Student: How can a binder cover greasy side chains while also satisfying the exposed backbone and lysines beside them? That is the problem at this site on an HTH asnC-type domain-containing protein from Flavobacteriia.

The target is: MKKEKRELTIQLDETDFLIVGLLEDNAKLNTKEIAEKVGLSNTPTYERIKRLEKLGVIRNYRAIIDKKKLGYSLTVLCNVQLKSHASEYLEEFEQEIIKLKEVVTCYHIAGHFDYLLKVEITDMEEYAVFVKEKLAKIPHIATVQSSFVMRTLKEN

The starting minibinder is: GNHGRILTANEREFQQIIVAEIKQQYEDARQKAKVGSGEDRAVLEKFMVGVQRIIDDFEDDLQ

The two are predicted to dock like this:
């Protein structure tokens, strides 16, 4: 069987991929620890990390937060279909949806639905408020189909 | 509760869409809870309570 070749717009070597993988797994690794794991000295390792940051391969560093422990215990995945695919309707939806803090992810998707939203809130009461006060004000929604997350089994 | 505010046509239509959807979610959860056990059943039962409150609230708005 043939392996799928990754399409790269930035030239990266094997060591760059190893560094990315290490930092993706544990961003608190220091340069010395990374250098030891990839078989380089500190200076070339540091230079590679800075290059990866400058090129935008590493966009930023953020903590991954367990939102349930902060009281955000309800995740809802919403498929949204608009009444029309006219560019003005898409643009208006997109401009309004990115303003909503409860919407932590929004994908424009192919197929029957136009968008998939990931909504994080505290409980069903807040969901009702979000629906009434925010989603309902976005025009041109034809269909919404929601999946309420019971448990998250894996999240990278 | 809508606090007495009159819904716009868009808001009414959207709330009707949501009510229909979450009624289906309620029934699906009820069927799963019948055969579920342990923590999954408890989660589904809490979900059903929350969904029922939303259904009641939205139907009051739509009257």
């Amino acid at each position: 069987m043939k392996k799928e070749k990754r399409e790269l717009t930035i030239q990266l070597d094997e060591t760059d991929f190893l560094i990315v993988g290490l930092l993706e797994d544990n961003a608190k690794l220091n340069t010395k620890e990374i250098a030891e794991k990839v078989g380089l000295s500190n200076t070339p390792t540091y230079e590679r990390i800075k290059r990866l940051e400058k090129l935008g391969v590493i966009r930023n560093y953020r903590a991954i937060i367990d939102k349930k422990k902060l009281g955000y215990s309800l995740t809802v995945l919403c498929n949204v279909q608009l009444k029309s695919h006219a560019s003005e309707y898409l643009e208006e939806f997109e401009q309004e949806i990115i303003k909503l803090k409860e919407v932590v992810t929004c994908y424009h998707i192919a197929g029957h639905f136009d968008y998939l939203l990931k909504v994080e809130i505290t409980d069903m009461e807040e969901y009702a408020v979000f629906v009434k006060e925010k989603l309902a004000k976005i025009p041109h929604i034809a269909t919404v189909q929601s999946s309420f997350v019971m448990r998250t089994l894996k999240e990278n | 509760g809508n606090h007495g505010r009159i819904l716009t046509a868009n808001e009414r239509e959207f709330q009707q869409i949501i009510v229909a959807e979450i009624k289906q979610q309620y029934e699906d959860a009820r069927q799963k809870a019948k055969v579920g056990s342990g923590e999954d059943r408890a989660v589904l039962e809490k979900f059903m309570v929350g969904v029922q409150r939303i259904i009641d609230d939205f139907e009051d708005d739509l009257q």

Tutor: The binder approaches it with two helices. Every structure and binding outcome we discuss is predicted rather than measured. Each candidate is built on and compared with the template, the best design so far.

Student: Is complex formation favoured by E to L at position 11 with E to Y at 13, in the binder's first helix?

Tutor: Disfavoured, by prediction. E13 originally pairs with target K83, while E11 grazes target A136 and K137. The candidate cannot be placed reliably, so contacts cannot show which substitution is responsible.

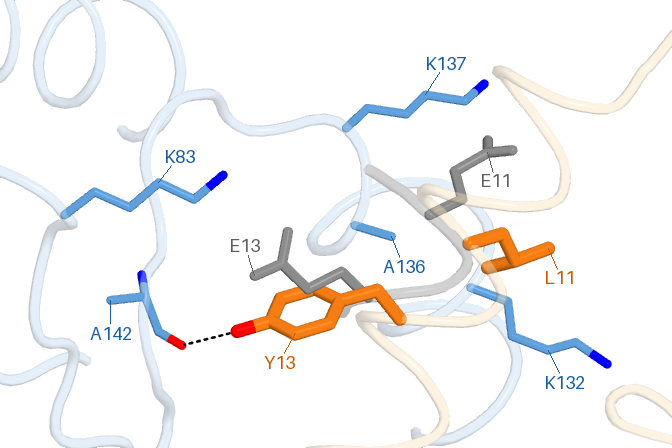
E to L at 11 and E to Y at 13 near target K83 and K137, with old side chains gray, new ones orange and target residues blue. These views use one predicted model apiece and draw its polar contacts as dashes; a bond that most other predictions lack is treated as absent in the text.

Student: How do I to M at position 18 and I to L at 22 affect the bound state?

Tutor: It is predicted to be stabilised, and both enter the template. M18 keeps isoleucine's contacts with target V131 and V144, while L22 newly reaches target F148. Extra hydrophobic burial may explain the gain, though neither substitution is tested alone.

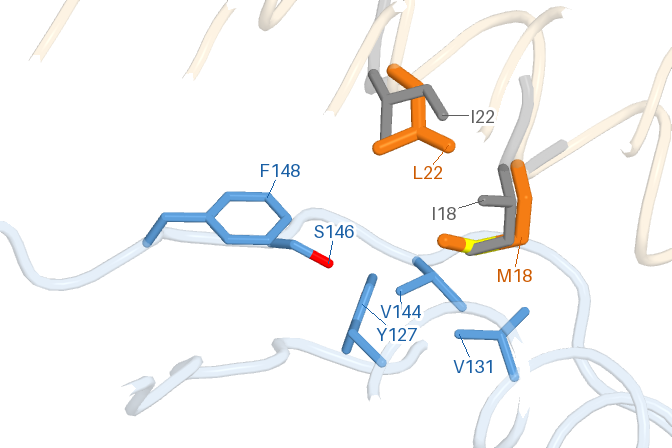
I to M at 18 and I to L at 22, near target V131, V144 and F148.

Student: Your verdict on F to Y at position 58, in the second helix?

Tutor: A predicted hindrance. Phenylalanine rests against target A128, V131 and K132. Tyrosine keeps the last two and hydrogen-bonds to the A128 backbone, which perhaps fails to repay stripping water from its hydroxyl.

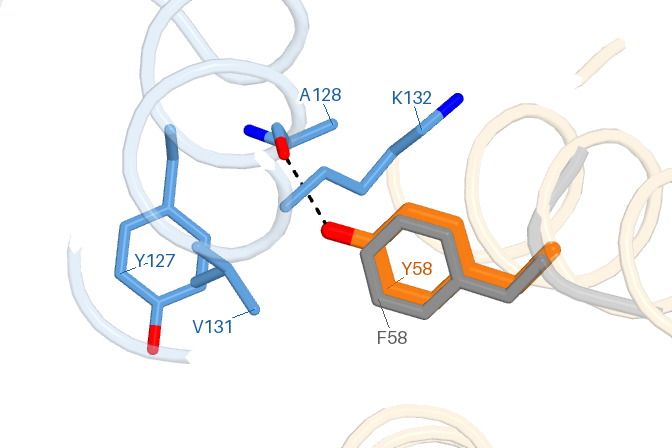
F to Y at 58, beside target A128, V131 and K132.

Student: Suppose E to L at position 11 comes alone. Is the binder poorer?

Tutor: Yes, it is expected to be. Glutamate lies against target A136 and K137, whereas leucine only skims K132 and A136. A negative charge probably suits these lysines better.

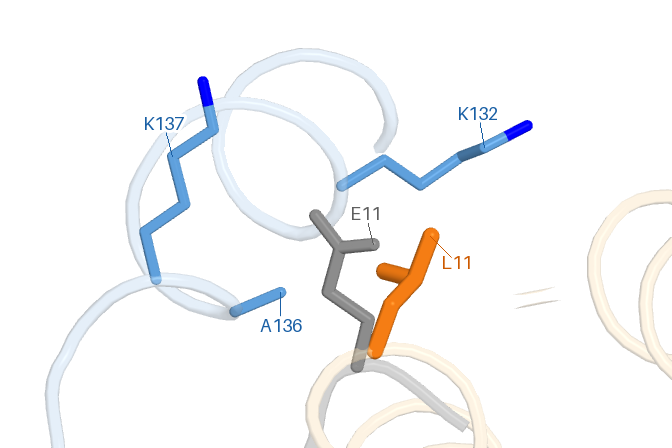
E to L at 11, near target K132, A136 and K137.

Student: Is E to D at position 11 with F to Y at 14 harmful or helpful?

Tutor: Harmful, in the model. The shorter D11 loses steady contact. Y14 hydrogen-bonds to the backbone of target V131 but gives up phenylalanine's packing against I141 and V144. Either loss could matter.

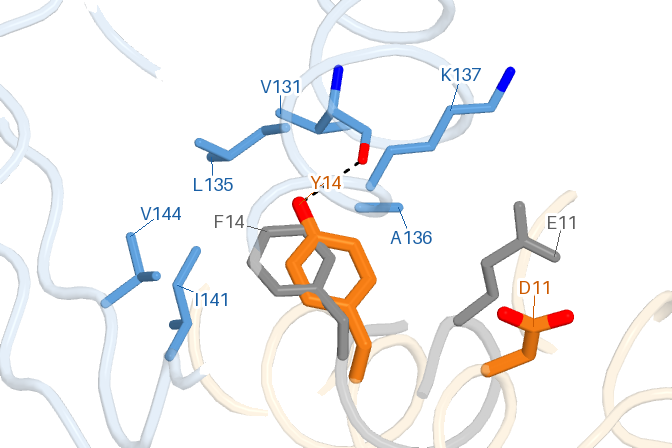
E to D at 11 and F to Y at 14, near target V131, K137 and I141.

Student: Rank E to Q at position 13 with F to L at 14 against the template.

Tutor: Their predicted binding is equivalent, so the template stays. Q13 loses the salt bridge to target K83, and L14 trades target V131 and L135 for T143. A new hydrogen bond from binder N10 to K83 may compensate.

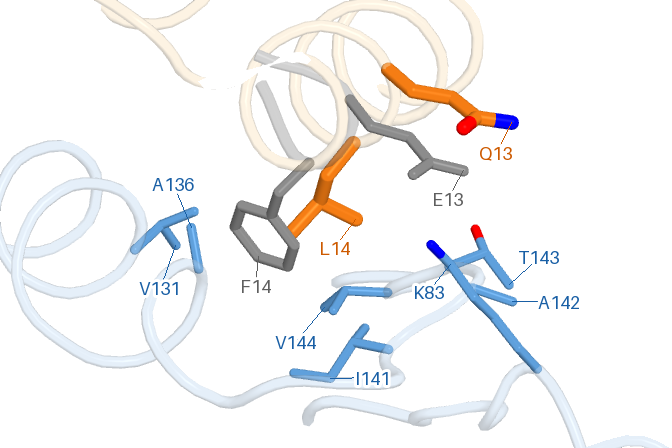
E to Q at 13 and F to L at 14, near target K83, I141 and T143.

Student: Does G to N at position 50 favour complex formation?

Tutor: Formation is predicted to be unaffected. Asparagine settles against target M124, which glycine hardly reaches, but the added contact brings no evident benefit.

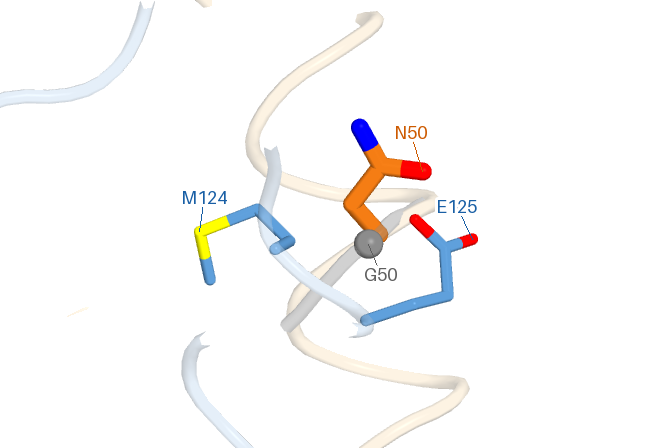
G to N at 50, beside target M124 and E125.

Student: What does E to D at position 21 do to the bound state?

Tutor: The modelled state is stabilised, and D21 joins the template. Glutamate touches target Q145 and hydrogen-bonds to the S146 backbone. Aspartate keeps both, adds a bond to the serine side chain, and packs against V144 and S146. The shorter acid seems to fit this strand more snugly, and binder I17 gains contacts there too.

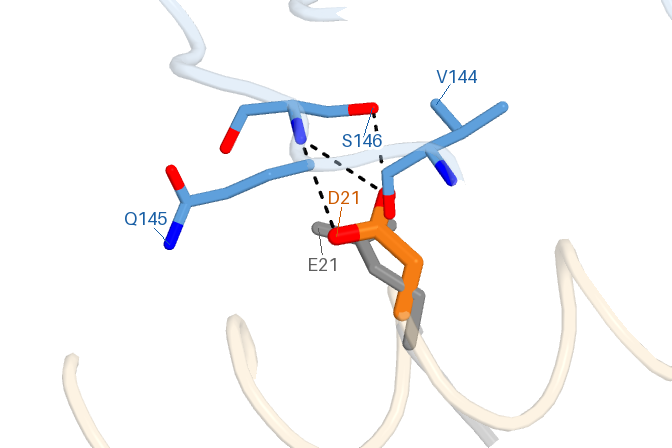
E to D at 21, beside target V144, Q145 and S146.

Student: Is I to V at position 54 a help or a hindrance?

Tutor: Neither, by prediction. Both residues cover target M124 and A128, so the extra carbon appears dispensable.

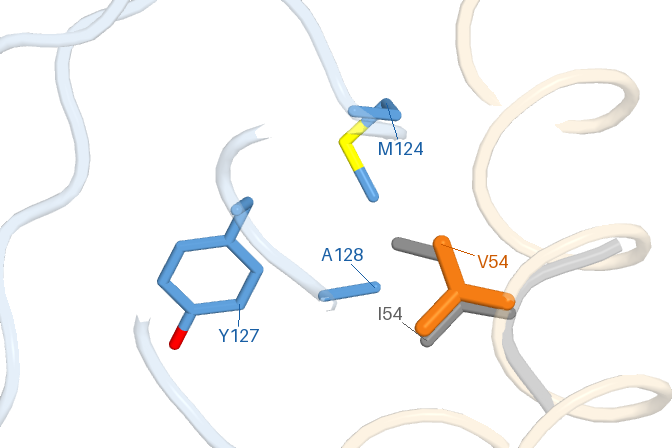
I to V at 54, near target M124 and A128.

Student: Would V to L at position 43 make a poorer binder?

Tutor: No, it is expected to be about as good. Leucine retains valine's contact with target M150 and extends to R151, without earning a place in the template.

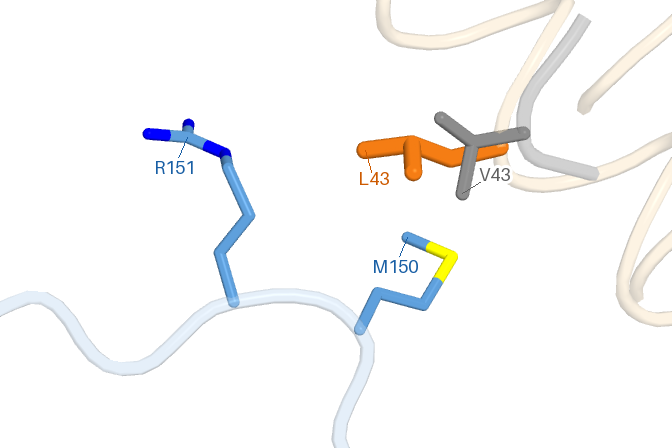
V to L at 43, beside target M150 and R151.

Student: Does Q to V at position 25 harm or help the complex?

Tutor: It is predicted to help, and is carried forward. Glutamine's hydrogen bond to the backbone of target S146 gives way to packing against S146 and F148. Nonpolar cover seems worth more here, even though binder V43 and L44 lose touch with target M150.

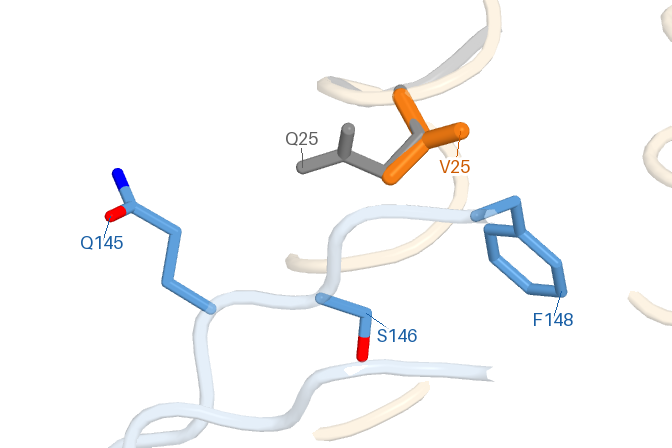
Q to V at 25, near target S146 and F148.

Student: Which binds more strongly, that template or a candidate with Q to L at position 15 and V to F at 25?

Tutor: The candidate, by prediction, and it becomes the template. F25 leaves target S146 but stays against F148, plausibly benefiting from two rings meeting. Elsewhere, binder N10 gains a hydrogen bond to the backbone of target I138. Position 15 only brushes the target before and after, but its contribution cannot be separated.

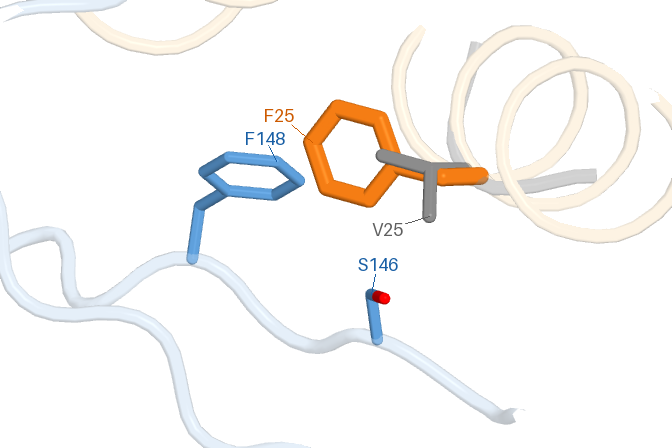
V to F at 25, near target S146 and F148.

Student: Is complex formation favoured or disfavoured by F to M at position 14?

Tutor: Neither, in the model. Methionine loses target V131 but keeps L135, A136 and I141, suggesting that this patch accepts a flexible hydrophobe in place of a ring.

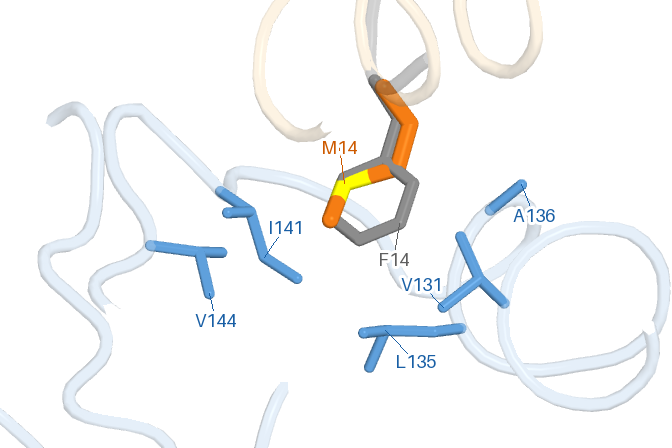
F to M at 14, among target L135, A136 and I141.

Student: How would you characterise the impact of D to E at position 40?

Tutor: The computed stability is essentially unaltered. Either acid leans on target M150, so length seems unimportant here.

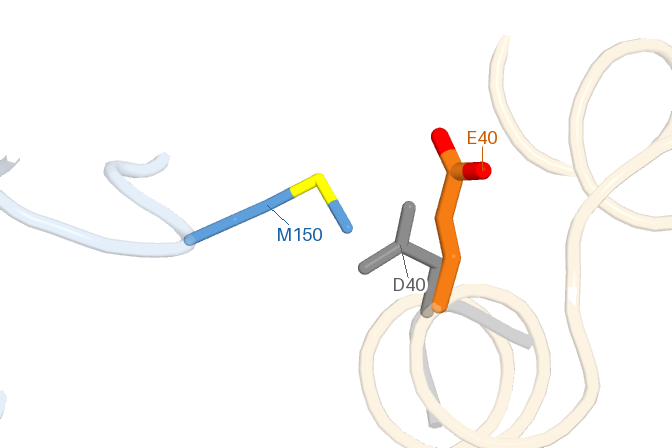
D to E at 40, beside target M150.

Student: And R to E at position 53: help, hindrance or neither?

Tutor: Neither, the prediction says. Arginine pairs with target E125 in the starting design, but in this template neither residue holds a lasting contact, which may be why reversing the charge is tolerated.

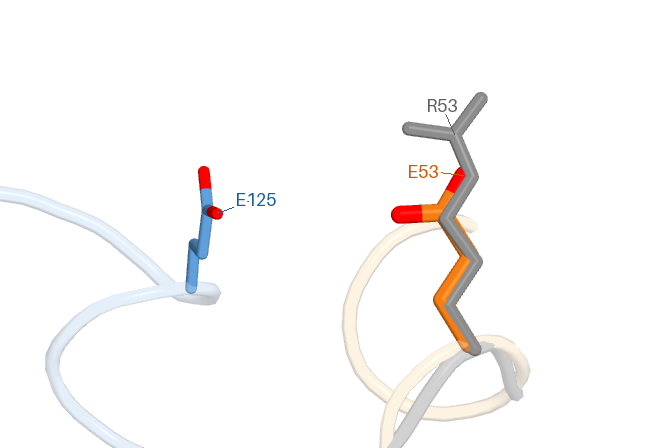
R to E at 53, near target E125.

Student: Suppose we have I to S at position 17 and D to I at 21. Is the binder poorer?

Tutor: Yes, far poorer by prediction. Serine gives up most of I17's packing along target A142, T143 and V144. I21 still touches target Q145, but its side chain cannot hydrogen-bond to S146. Losing both holds on the strand probably explains the large drop.

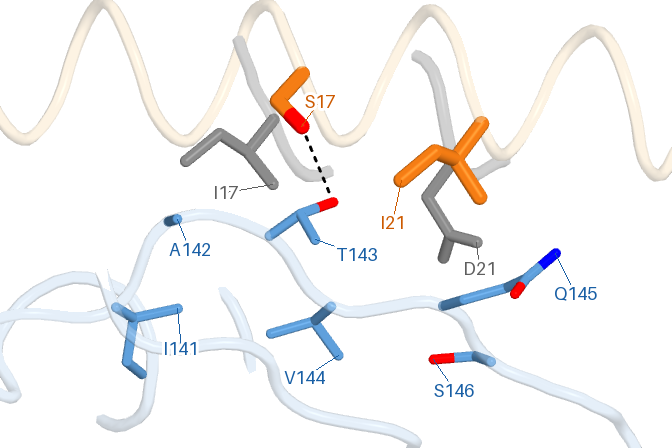
I to S at 17 and D to I at 21, along target I141 to S146.

Student: Is I to Y at position 17 with D to N at 21 helpful or harmful?

Tutor: Harmful, as modelled. Tyrosine scarcely meets the strand that isoleucine covers. Asparagine hydrogen-bonds to target T143 and the V144 backbone instead of S146. Side-chain shape and bonding partners may both matter.

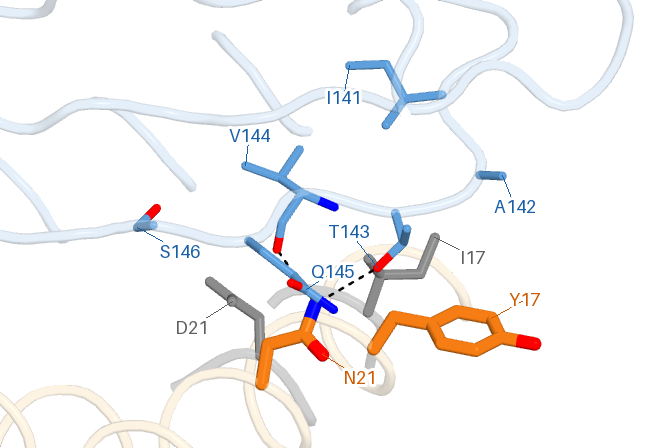
I to Y at 17 and D to N at 21, along target I141 to S146.

Student: How does E to H at position 11 with F to M at 25 rank against the template?

Tutor: The template is predicted to bind more strongly. Histidine loses glutamate's salt bridge to target K137. Methionine lies against target S146 and S147 instead of F148, which binder L22 also loses. Either substitution could be responsible.

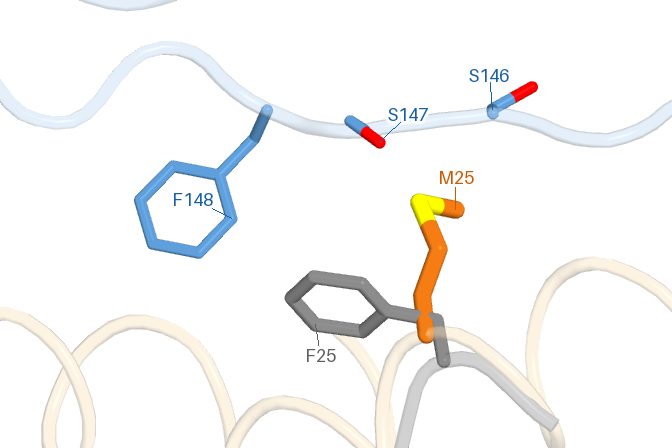
F to M at 25, near target S146, S147 and F148.

Student: Which design is best overall?

Tutor: The one carrying L15, M18, D21, L22 and F25, which has a confidently modelled interface and is predicted to bind far better than the start.

Its sequence is: GNHGRILTANEREFLQIMVADLKQFYEDARQKAKVGSGEDRAVLEKFMVGVQRIIDDFEDDLQ

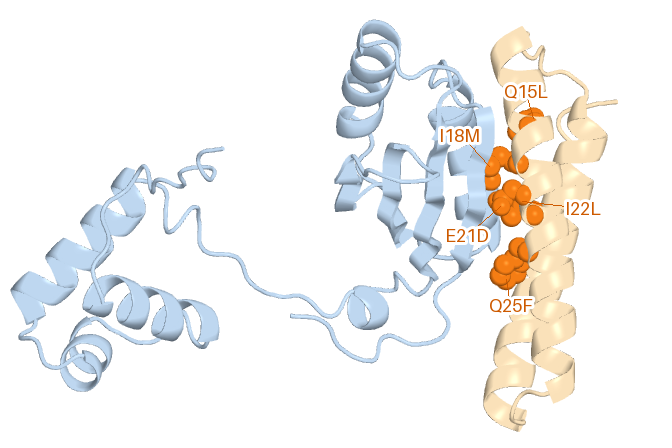
The whole final complex, with the target pale blue, the binder pale orange and side chains that differ from the start as orange spheres.

Student: So what does this target want from a binder?

Tutor: The predictions favour broad hydrophobic cover with a few well-placed polar groups. On the binder's first helix, that means aspartate at 21 bonding to target S146, isoleucine at 17 along the same strand, and nonpolar residues at 18, 22 and 25 covering target V131, V144 and F148. Position 14 takes phenylalanine or methionine, and glutamate suits 11, beside target K137.

On the second helix, F47, V51, I54 and F58 cover the surface around target M124, A128 and F148, while D57 and D61 pair with target K132, though only 54 and 58 among these are varied. Positions 40, 43, 50, 53 and 54 tolerate the substitutions tried.

The predictions argue against tyrosine at 58, leucine at 11 and, most strongly, giving up the packing at 17 together with the hydrogen bonds at 21.